The target is the chaperone protein HscB from Candidatus Enterovibrio escacola.

Target sequence: MISLKGLELCDEQQMMTDHEFLLQQMELRKELEEIAESDEPNLLLFDFEKKTNSIHKELLSELADAFDDACYVAAATLVSKLKFLVKLKQEIERIEDRLLD

Starting nanobody, numbered sequentially along the chain: EVQLVESGGGLVQPGGSLRLSCAASGRTSSIYAMGWFRQAPGQEREFVALILWSTGSTDYSDSAKGRFTISRDNAKNTVYLQMNSLKPEDTGVYFCAALASDPDPELYWGQGTQVTVSS

Here is the predicted structure of the unmutated complex.
Amino acid sequence: MISLKGLELCDEQQMMTDHEFLLQQMELRKELEEIAESDEPNLLLFDFEKKTNSIHKELLSELADAFDDACYVAAATLVSKLKFLVKLKQEIERIEDRLLD
Amino acid sequence: EVQLVESGGGLVQPGGSLRLSCAASGRTSSIYAMGWFRQAPGQEREFVALILWSTGSTDYSDSAKGRFTISRDNAKNTVYLQMNSLKPEDTGVYFCAALASDPDPELYWGQGTQVTVSS
Repeated sequence: MISLKGLELCDEQQMMTDHEFLLQQMELRKELEEIAESDEPNLLLFDFEKKTNSIHKELLSELADAFDDACYVAAATLVSKLKFLVKLKQEIERIEDRLLD
Repeated sequence: EVQLVESGGGLVQPGGSLRLSCAASGRTSSIYAMGWFRQAPGQEREFVALILWSTGSTDYSDSAKGRFTISRDNAKNTVYLQMNSLKPEDTGVYFCAALASDPDPELYWGQGTQVTVSS
């Protein structure tokens, strides 16, 4: 198979636009702050982590597809988006550590 | 880190208008998006409007569409929310929010400005 970078039109349609992704990130962080201050943080955090893992898994799947299709610009965008999820997971872990004390 | 200061809230009659401002300071070059959320007493903080910093593209909640306009002034690192045709259900504390890197992505909030729509 011949893959010529920059000569092939990649499918740039994604499940979520940058606009929607950034709003999702703002909403997730707002929710996490509310969970940390809630009456039942351990229970709510468990469900929140499951939601975050699902979003992360979807982005990883999109990244794998982008690499398979040799869509390296799209892959770079997806790597940037993944950094938001990595940071969010770090914040979840920080809150979990605080709750165990 | 980014600091956000809202202003422009107040008391207004139904059908009136208000313009909210949010001045950002600190590491403002790292802002990805800014927006407005609002909170009525006893309610969760809800999304109102969003503007992407790189493109100027905007999005609105269903309740804001057609009545509110978010805009920005990059030179002043300020976002505005023009609120027209205000209704009593728009009453609440309006919070400015910014999603920015410092050095990792973080969400910043202002302290809020009160908007009261009352006949």

All structures and binding outcomes described here are computed predictions, not measurements.

Binder residue L99, in CDR3, rests against the target's L22, M26 and F84. With the starting nanobody as the template, what does the mutation L99A do?

Result: The candidate is disfavored by the calculation, and the template stays. The model cannot place it reliably on the target. Alanine probably falls short of the hydrophobic patch that leucine covers.

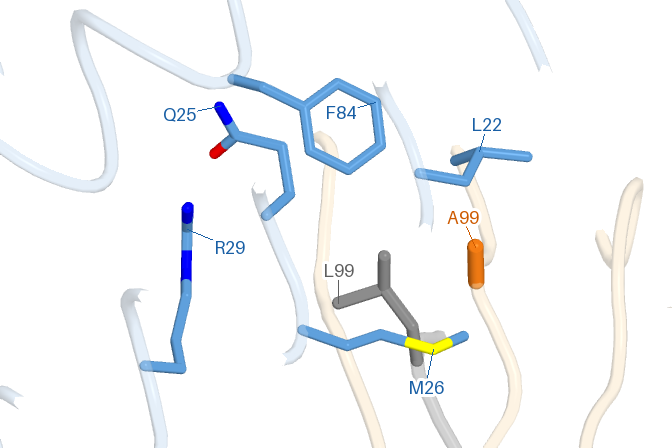
L99A near target L22, M26 and F84, with the old side chain in gray, the new one in orange and target residues in blue. Only one of the repeated predictions is pictured each time, with dashes for its possible hydrogen bonds; only those that persist from model to model count as bonds in the text.

A97, in the binder's CDR3, only grazes target M26. How does A97V fare?

Result: By the model, this candidate is far less likely to bind, and it is dropped. No dependable pose emerges. The light contact may mark a tight space, with no room for valine's branched side chain.

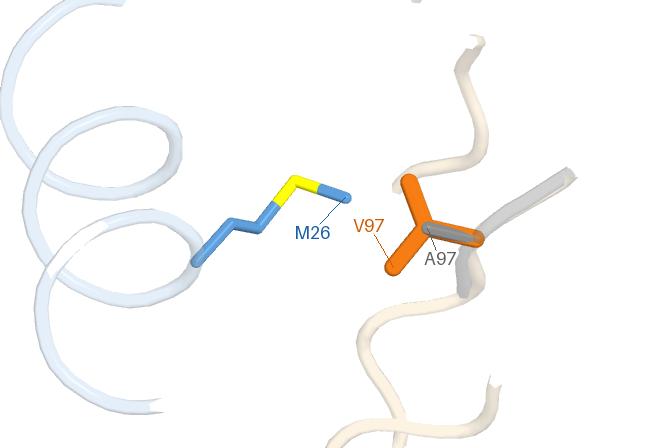
A97V laid onto the template's pose, beside target M26.

In CDR2, the binder's L52 lies against target H19 and L22. What follows from L52Y?

Result: The calculation strongly disfavors it, so leucine stays. The binding mode becomes uncertain, perhaps because a broad, rigid ring cannot fit where leucine does.

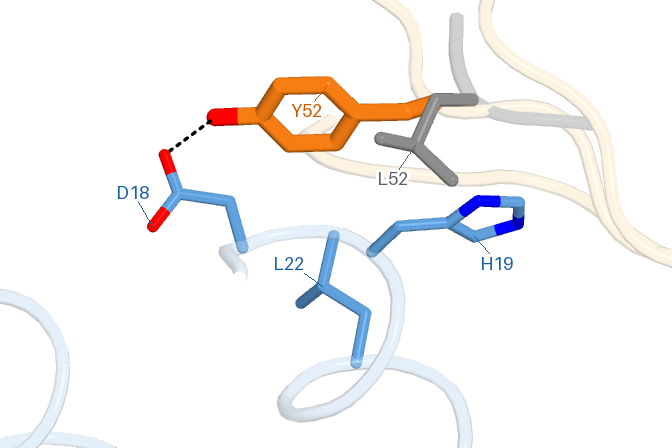
L52Y with target D18, H19 and L22.

Binder L52 meets target H19 and L22, while P105 in CDR3 meets target F84 and K87. What happens when L52W and P105L are combined?

Result: Predicted binding is much poorer, and neither mutation is kept. There is no trustworthy pose to inspect. Crowding by tryptophan would agree with the tyrosine result, but its effect cannot be separated from that of P105L.

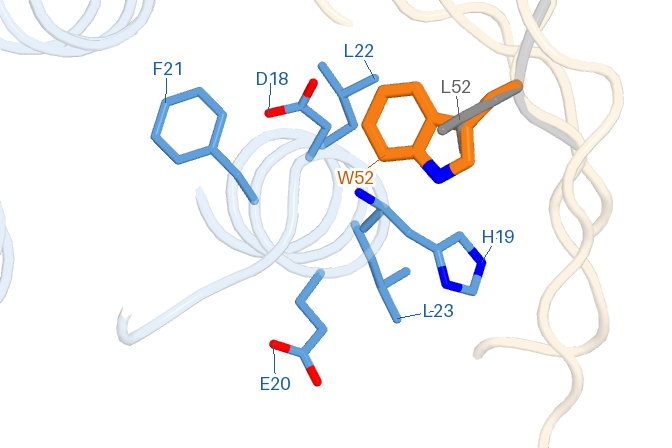
L52W overlaid on the template's pose, near target residues including H19, L22 and L23.

L107, in the binder's CDR3, sits against target M26, R29 and K30. How does the model respond to L107E?

Result: It rates the candidate far less likely to bind and finds no convincing placement, so the template stands. Although arginine and lysine end in positive charges, leucine probably uses their hydrocarbon stems together with the methionine. A carboxylate would be costly to bury there.

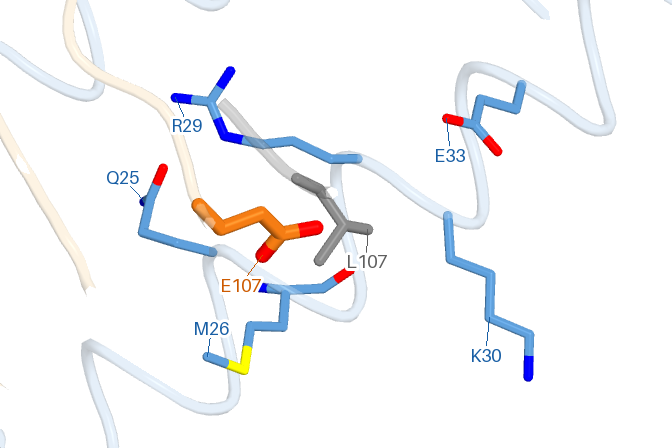
L107E among target M26, R29, K30 and their neighbors.

The binder's D59, in CDR2, touches target H19, and its P105 touches target F84 and K87. What is the effect of D59Y with P105E?

Result: The pair is disfavored by the calculation and set aside, with no reliable pose. A charge beside target F84 could be unwelcome, as could a large ring beside target H19, but this candidate cannot distinguish the two.

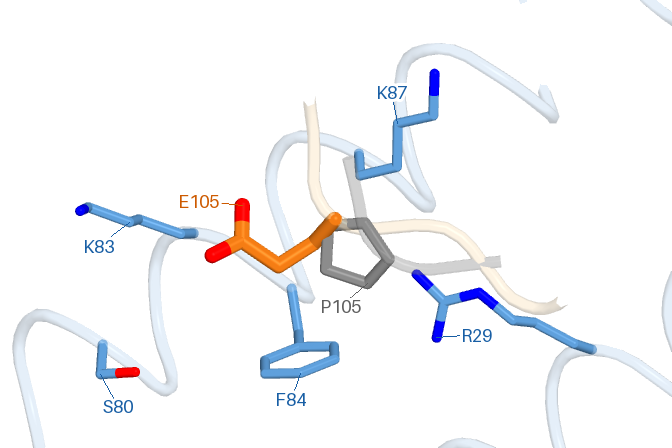
P105E near target R29, F84 and K87.

L50, in the binder's CDR2, contacts target H19, L23 and M26. How does L50Y compare with the template?

Result: Binding is less likely, by the model, and L50 is retained. The candidate has no well-defined position on the target. Tyrosine may be too bulky for a site already bordered by these helical side chains.

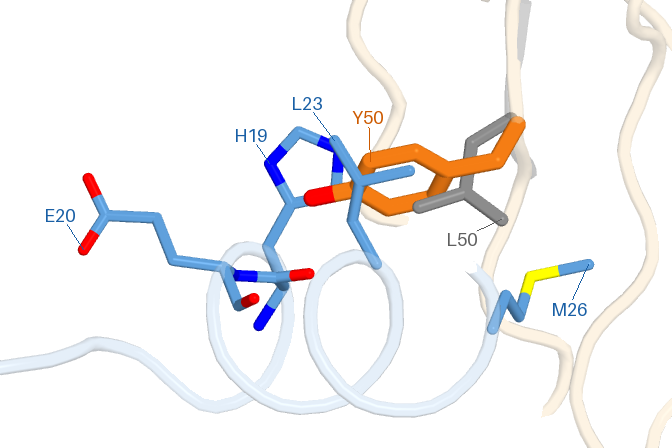
L50Y superimposed on the template's pose, with target H19, L23 and M26.

In CDR1, the binder's Y32 leans on target L22 and F84. What does Y32L do?

Result: The calculation strongly favors this candidate, which becomes the template. L32 touches the same target residues, while binder F37 loses contact with target M26 and binder L99 with target F84. The contacts alone do not explain the gain. Plausibly, a smaller, wholly nonpolar side chain fits this patch better and avoids burying a hydroxyl.

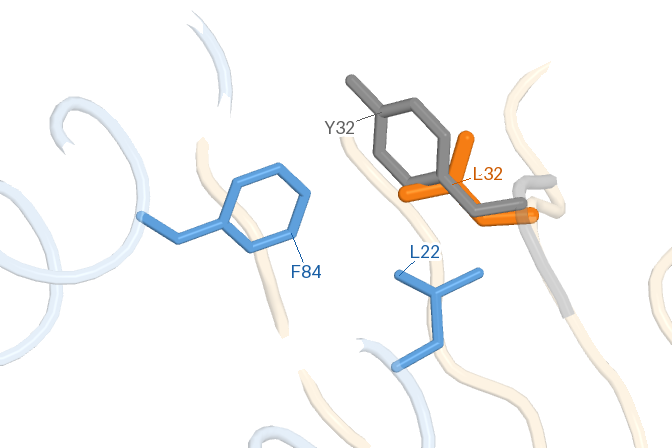
Y32L beside target L22 and F84.

Neither T55 in the binder's CDR2 nor P103 in its CDR3 makes lasting contact with the target. What comes of T55D with P103G?

Result: This candidate is more likely to bind, by the model, and both mutations join L32 in the template. D55 stays out of contact, G103 brushes target K87, and binder P105 now also reaches target R29. Glycine may let CDR3 settle more closely, though this comparison cannot credit either mutation alone.

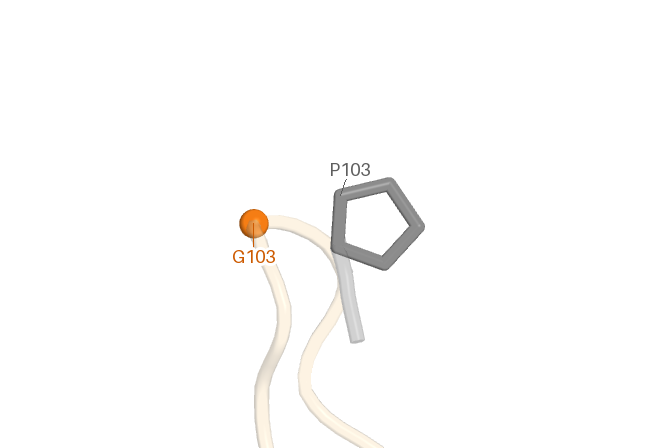
P103G, with no target residue close enough to be drawn.

T58, in the binder's CDR2, has no consistent partner on the target. How does T58S fare?

Result: The prediction is essentially unchanged, and the template keeps threonine. Serine finds no partner either, so the missing methyl group probably matters little to the interface.

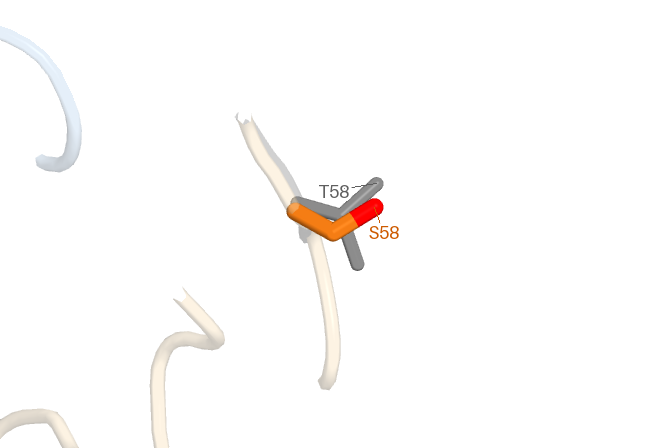
T58S, with no target residue in drawing range.

The binder's S54, also in CDR2, is as detached from the target as T58. What if S54A accompanies T58S?

Result: The calculation has no clear preference, so neither is adopted. Both positions remain out of contact. Framework residue E44 of the binder comes near the similarly charged target E34, with no evident net cost.

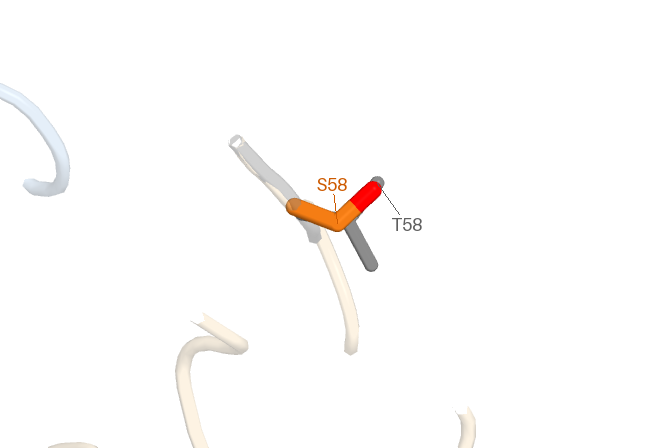
T58S in the candidate that also carries S54A, with no target residue near enough to show.

Binder M34, in CDR1, makes no regular target contact, and neither does T58. What do M34V and T58S do together?

Result: Binding is about as likely as before, by the model, and the template is unchanged. Neither V34 nor S58 engages the target, which probably accounts for the tolerance.

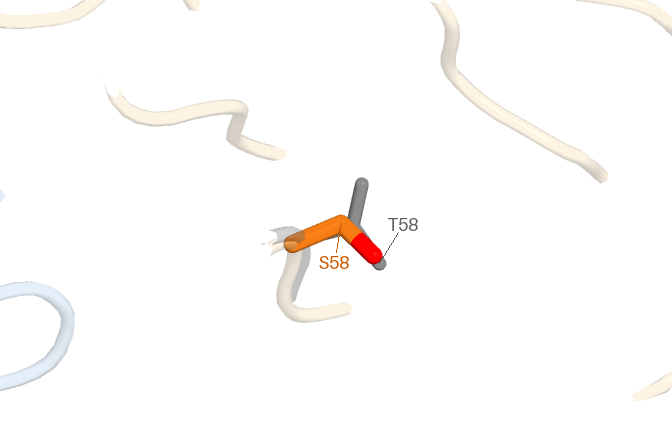
T58S in the candidate that also carries M34V, with no target residue near enough to show.

The template's G103 lightly touches target K87. What happens when G103P restores proline while D55 remains?

Result: The reversal is disfavored by the calculation, so glycine stays. P103 has no stable contact, binder P105 loses target R29, and binder L50 loses target H19. Binder E44 also approaches the like charge of target E34. This isolates a benefit from glycine, probably because it permits a loop shape that proline's ring restricts. Any benefit from D55 remains unshown.

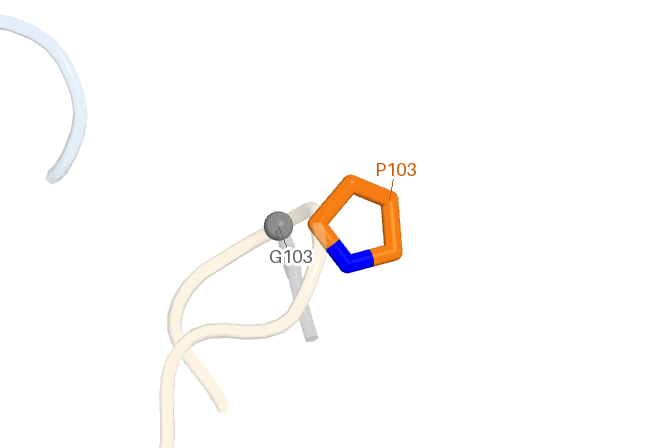
G103P, with no target residue within drawing distance.

Binder L32 nestles against target L22 and F84. How does L32Y play out in the present template?

Result: The model finds binding far less likely, and L32 is kept. Tyrosine touches the same partners. Binder L99 regains target F84, binder E106 meets target K87, and binder E44 nears target E34. Added contacts need not mean a better prediction: both directions of this swap suggest that leucine simply fits better.

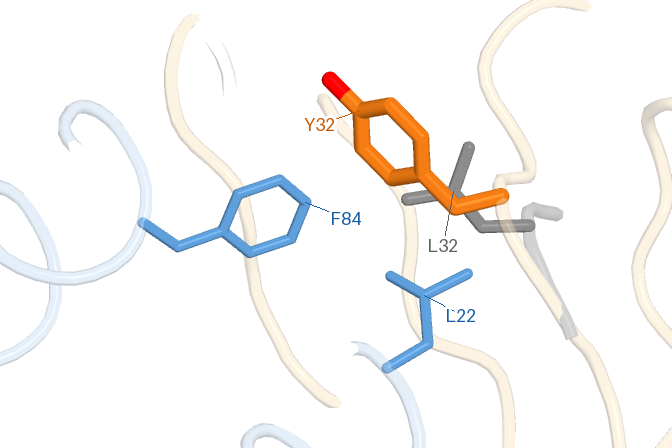
L32Y beside target L22 and F84.

Binder S54 has no sustained contact with the target. What does S54A do on its own?

Result: It makes no appreciable difference to the calculation and is not carried forward. Alanine also stays clear of the target, suggesting that the serine hydroxyl is dispensable.

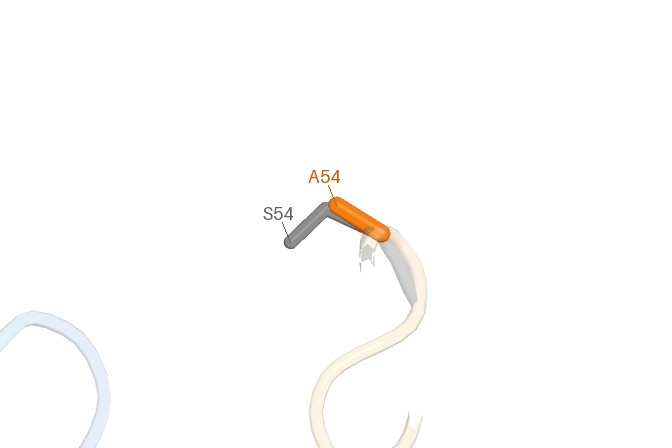
S54A, with no target residue close enough to appear.

A33, in the binder's CDR1, makes only glancing contact with target L22. What is the outcome of A33W?

Result: This mutation is heavily disfavored by the calculation and discarded. The model settles on no credible pose. As at binder position 97, alanine may be useful for its small size, and tryptophan would probably hold the surfaces apart.

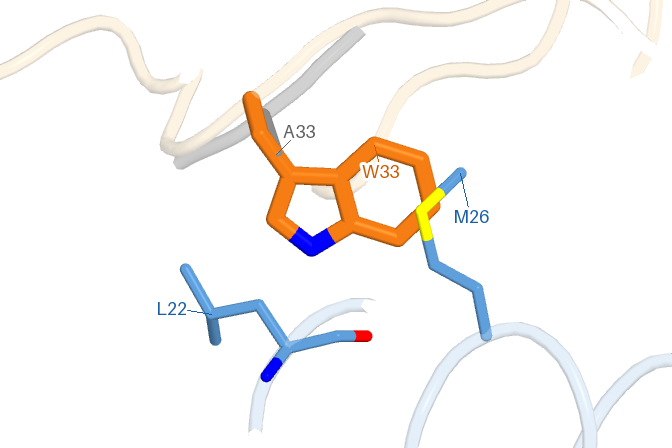
A33W placed on the template's pose, with target L22 and M26.

Binder L52 now contacts target D18, H19 and L22, and binder P105 contacts target R29, F84 and K87. How do L52M and P105V fare together?

Result: The candidate is about level with the template in the calculation and does not replace it. Both new side chains keep the same partners. The backbone of binder G103 gains a hydrogen bond to target K87, while binder E44 nears the like-charged target E34. Flexible methionine and compact valine seem to preserve the nonpolar fit, although opposing effects could be cancelling.

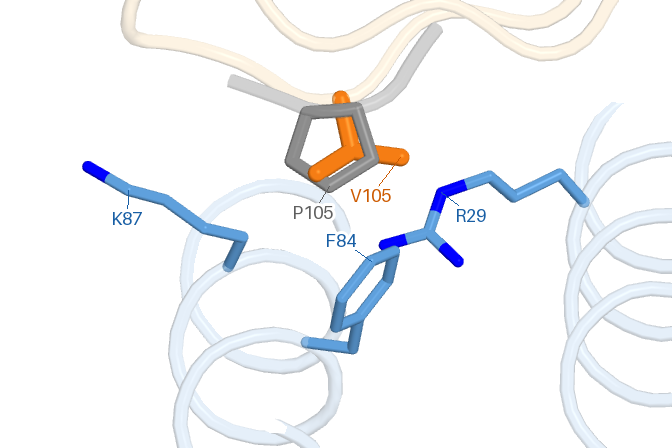
P105V with target R29, F84 and K87.

Binder L99 covers target L22 and M26, and binder L107 lies along target M26, R29 and K30. What results from L99V with L107Y?

Result: By the model, binding becomes much less likely, and both leucines stay. No pose is secure enough to interpret. Valine may reach too little of the patch, or tyrosine may crowd the helix, and the two effects cannot be separated.

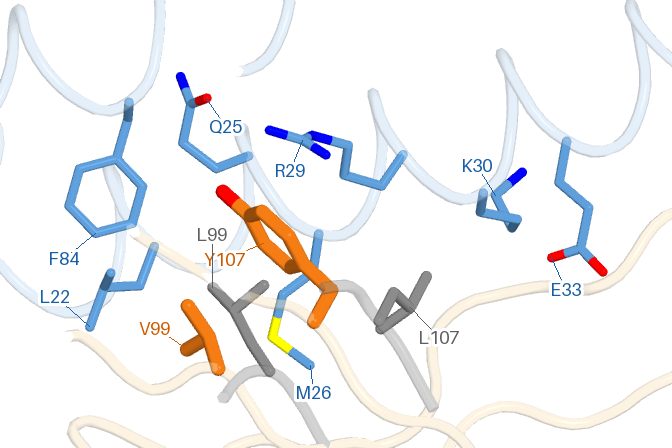
L99V and L107Y near target L22, M26, R29 and K30.

Binder L99 presses on target L22 and M26, while binder G103 just reaches target K87. What do L99G and G103S do?

Result: The calculation strongly disfavors the pair, leaving the template in place and the candidate's pose unresolved. Losing the leucine side chain is a plausible cause, given L99A, but serine may also restrict the loop at position 103.

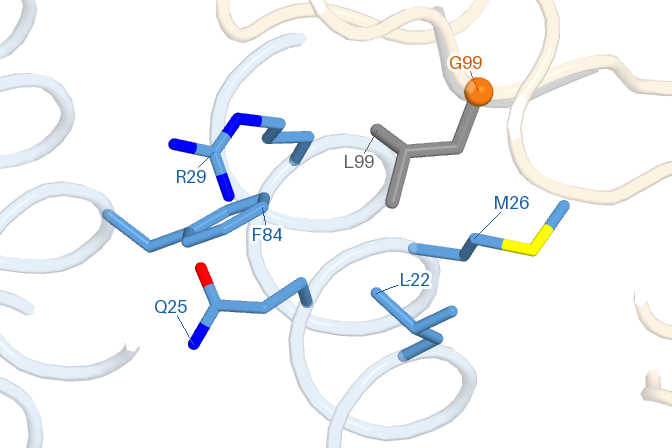
L99G mapped onto the template's pose, near target L22, M26 and F84.

The best design overall carries Y32L, T55D and P103G. By the model, it is far more likely to bind than the starting nanobody, though its interface is predicted with only moderate confidence.

Final sequence: EVQLVESGGGLVQPGGSLRLSCAASGRTSSILAMGWFRQAPGQEREFVALILWSDGSTDYSDSAKGRFTISRDNAKNTVYLQMNSLKPEDTGVYFCAALASDGDPELYWGQGTQVTVSS

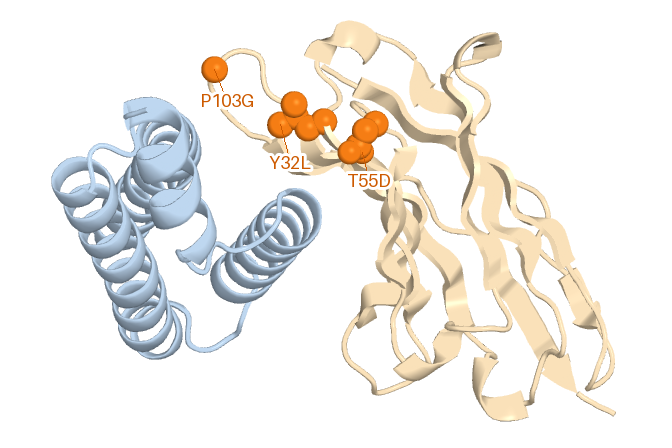
The final complex, with the target in pale blue, the binder in pale orange and the mutated positions 32, 55 and 103 as orange spheres.

The predictions favor a binder that covers the target's helical patch of L22, L23, M26 and F84 with medium-sized aliphatic side chains. Leucine is favored at binder position 32, against target L22 and F84, and it gives the largest predicted gain. It also suits position 50 against target H19, L23 and M26, position 99 against target L22 and M26, and position 107 against target M26, R29 and K30. Binder L52 covers target D18, H19 and L22, and binder P105 covers target R29, F84 and K87, with methionine and valine, respectively, tolerated as a pair. Small residues matter too: the model prefers alanine at binder positions 33 and 97, and glycine over proline at 103.

Around this center, the binder's framework contributes F37 against target M26 and K30, F47 against target L23, a backbone hydrogen bond between R45 and target K30, and a hydrogen bond from W109 to target E33. In CDR3, D104 forms a salt bridge with target K87. None of these binder residues is varied here, so their value is inferred from the modelled structure alone.

The predictions argue against aromatic rings at binder positions 32, 50 and 52, extra bulk at 33 and 97, a shortened side chain at 99, and a negative charge at 107. Conservative mutations away from the interface, at binder positions 34, 54 and 58, leave predicted binding about where it is.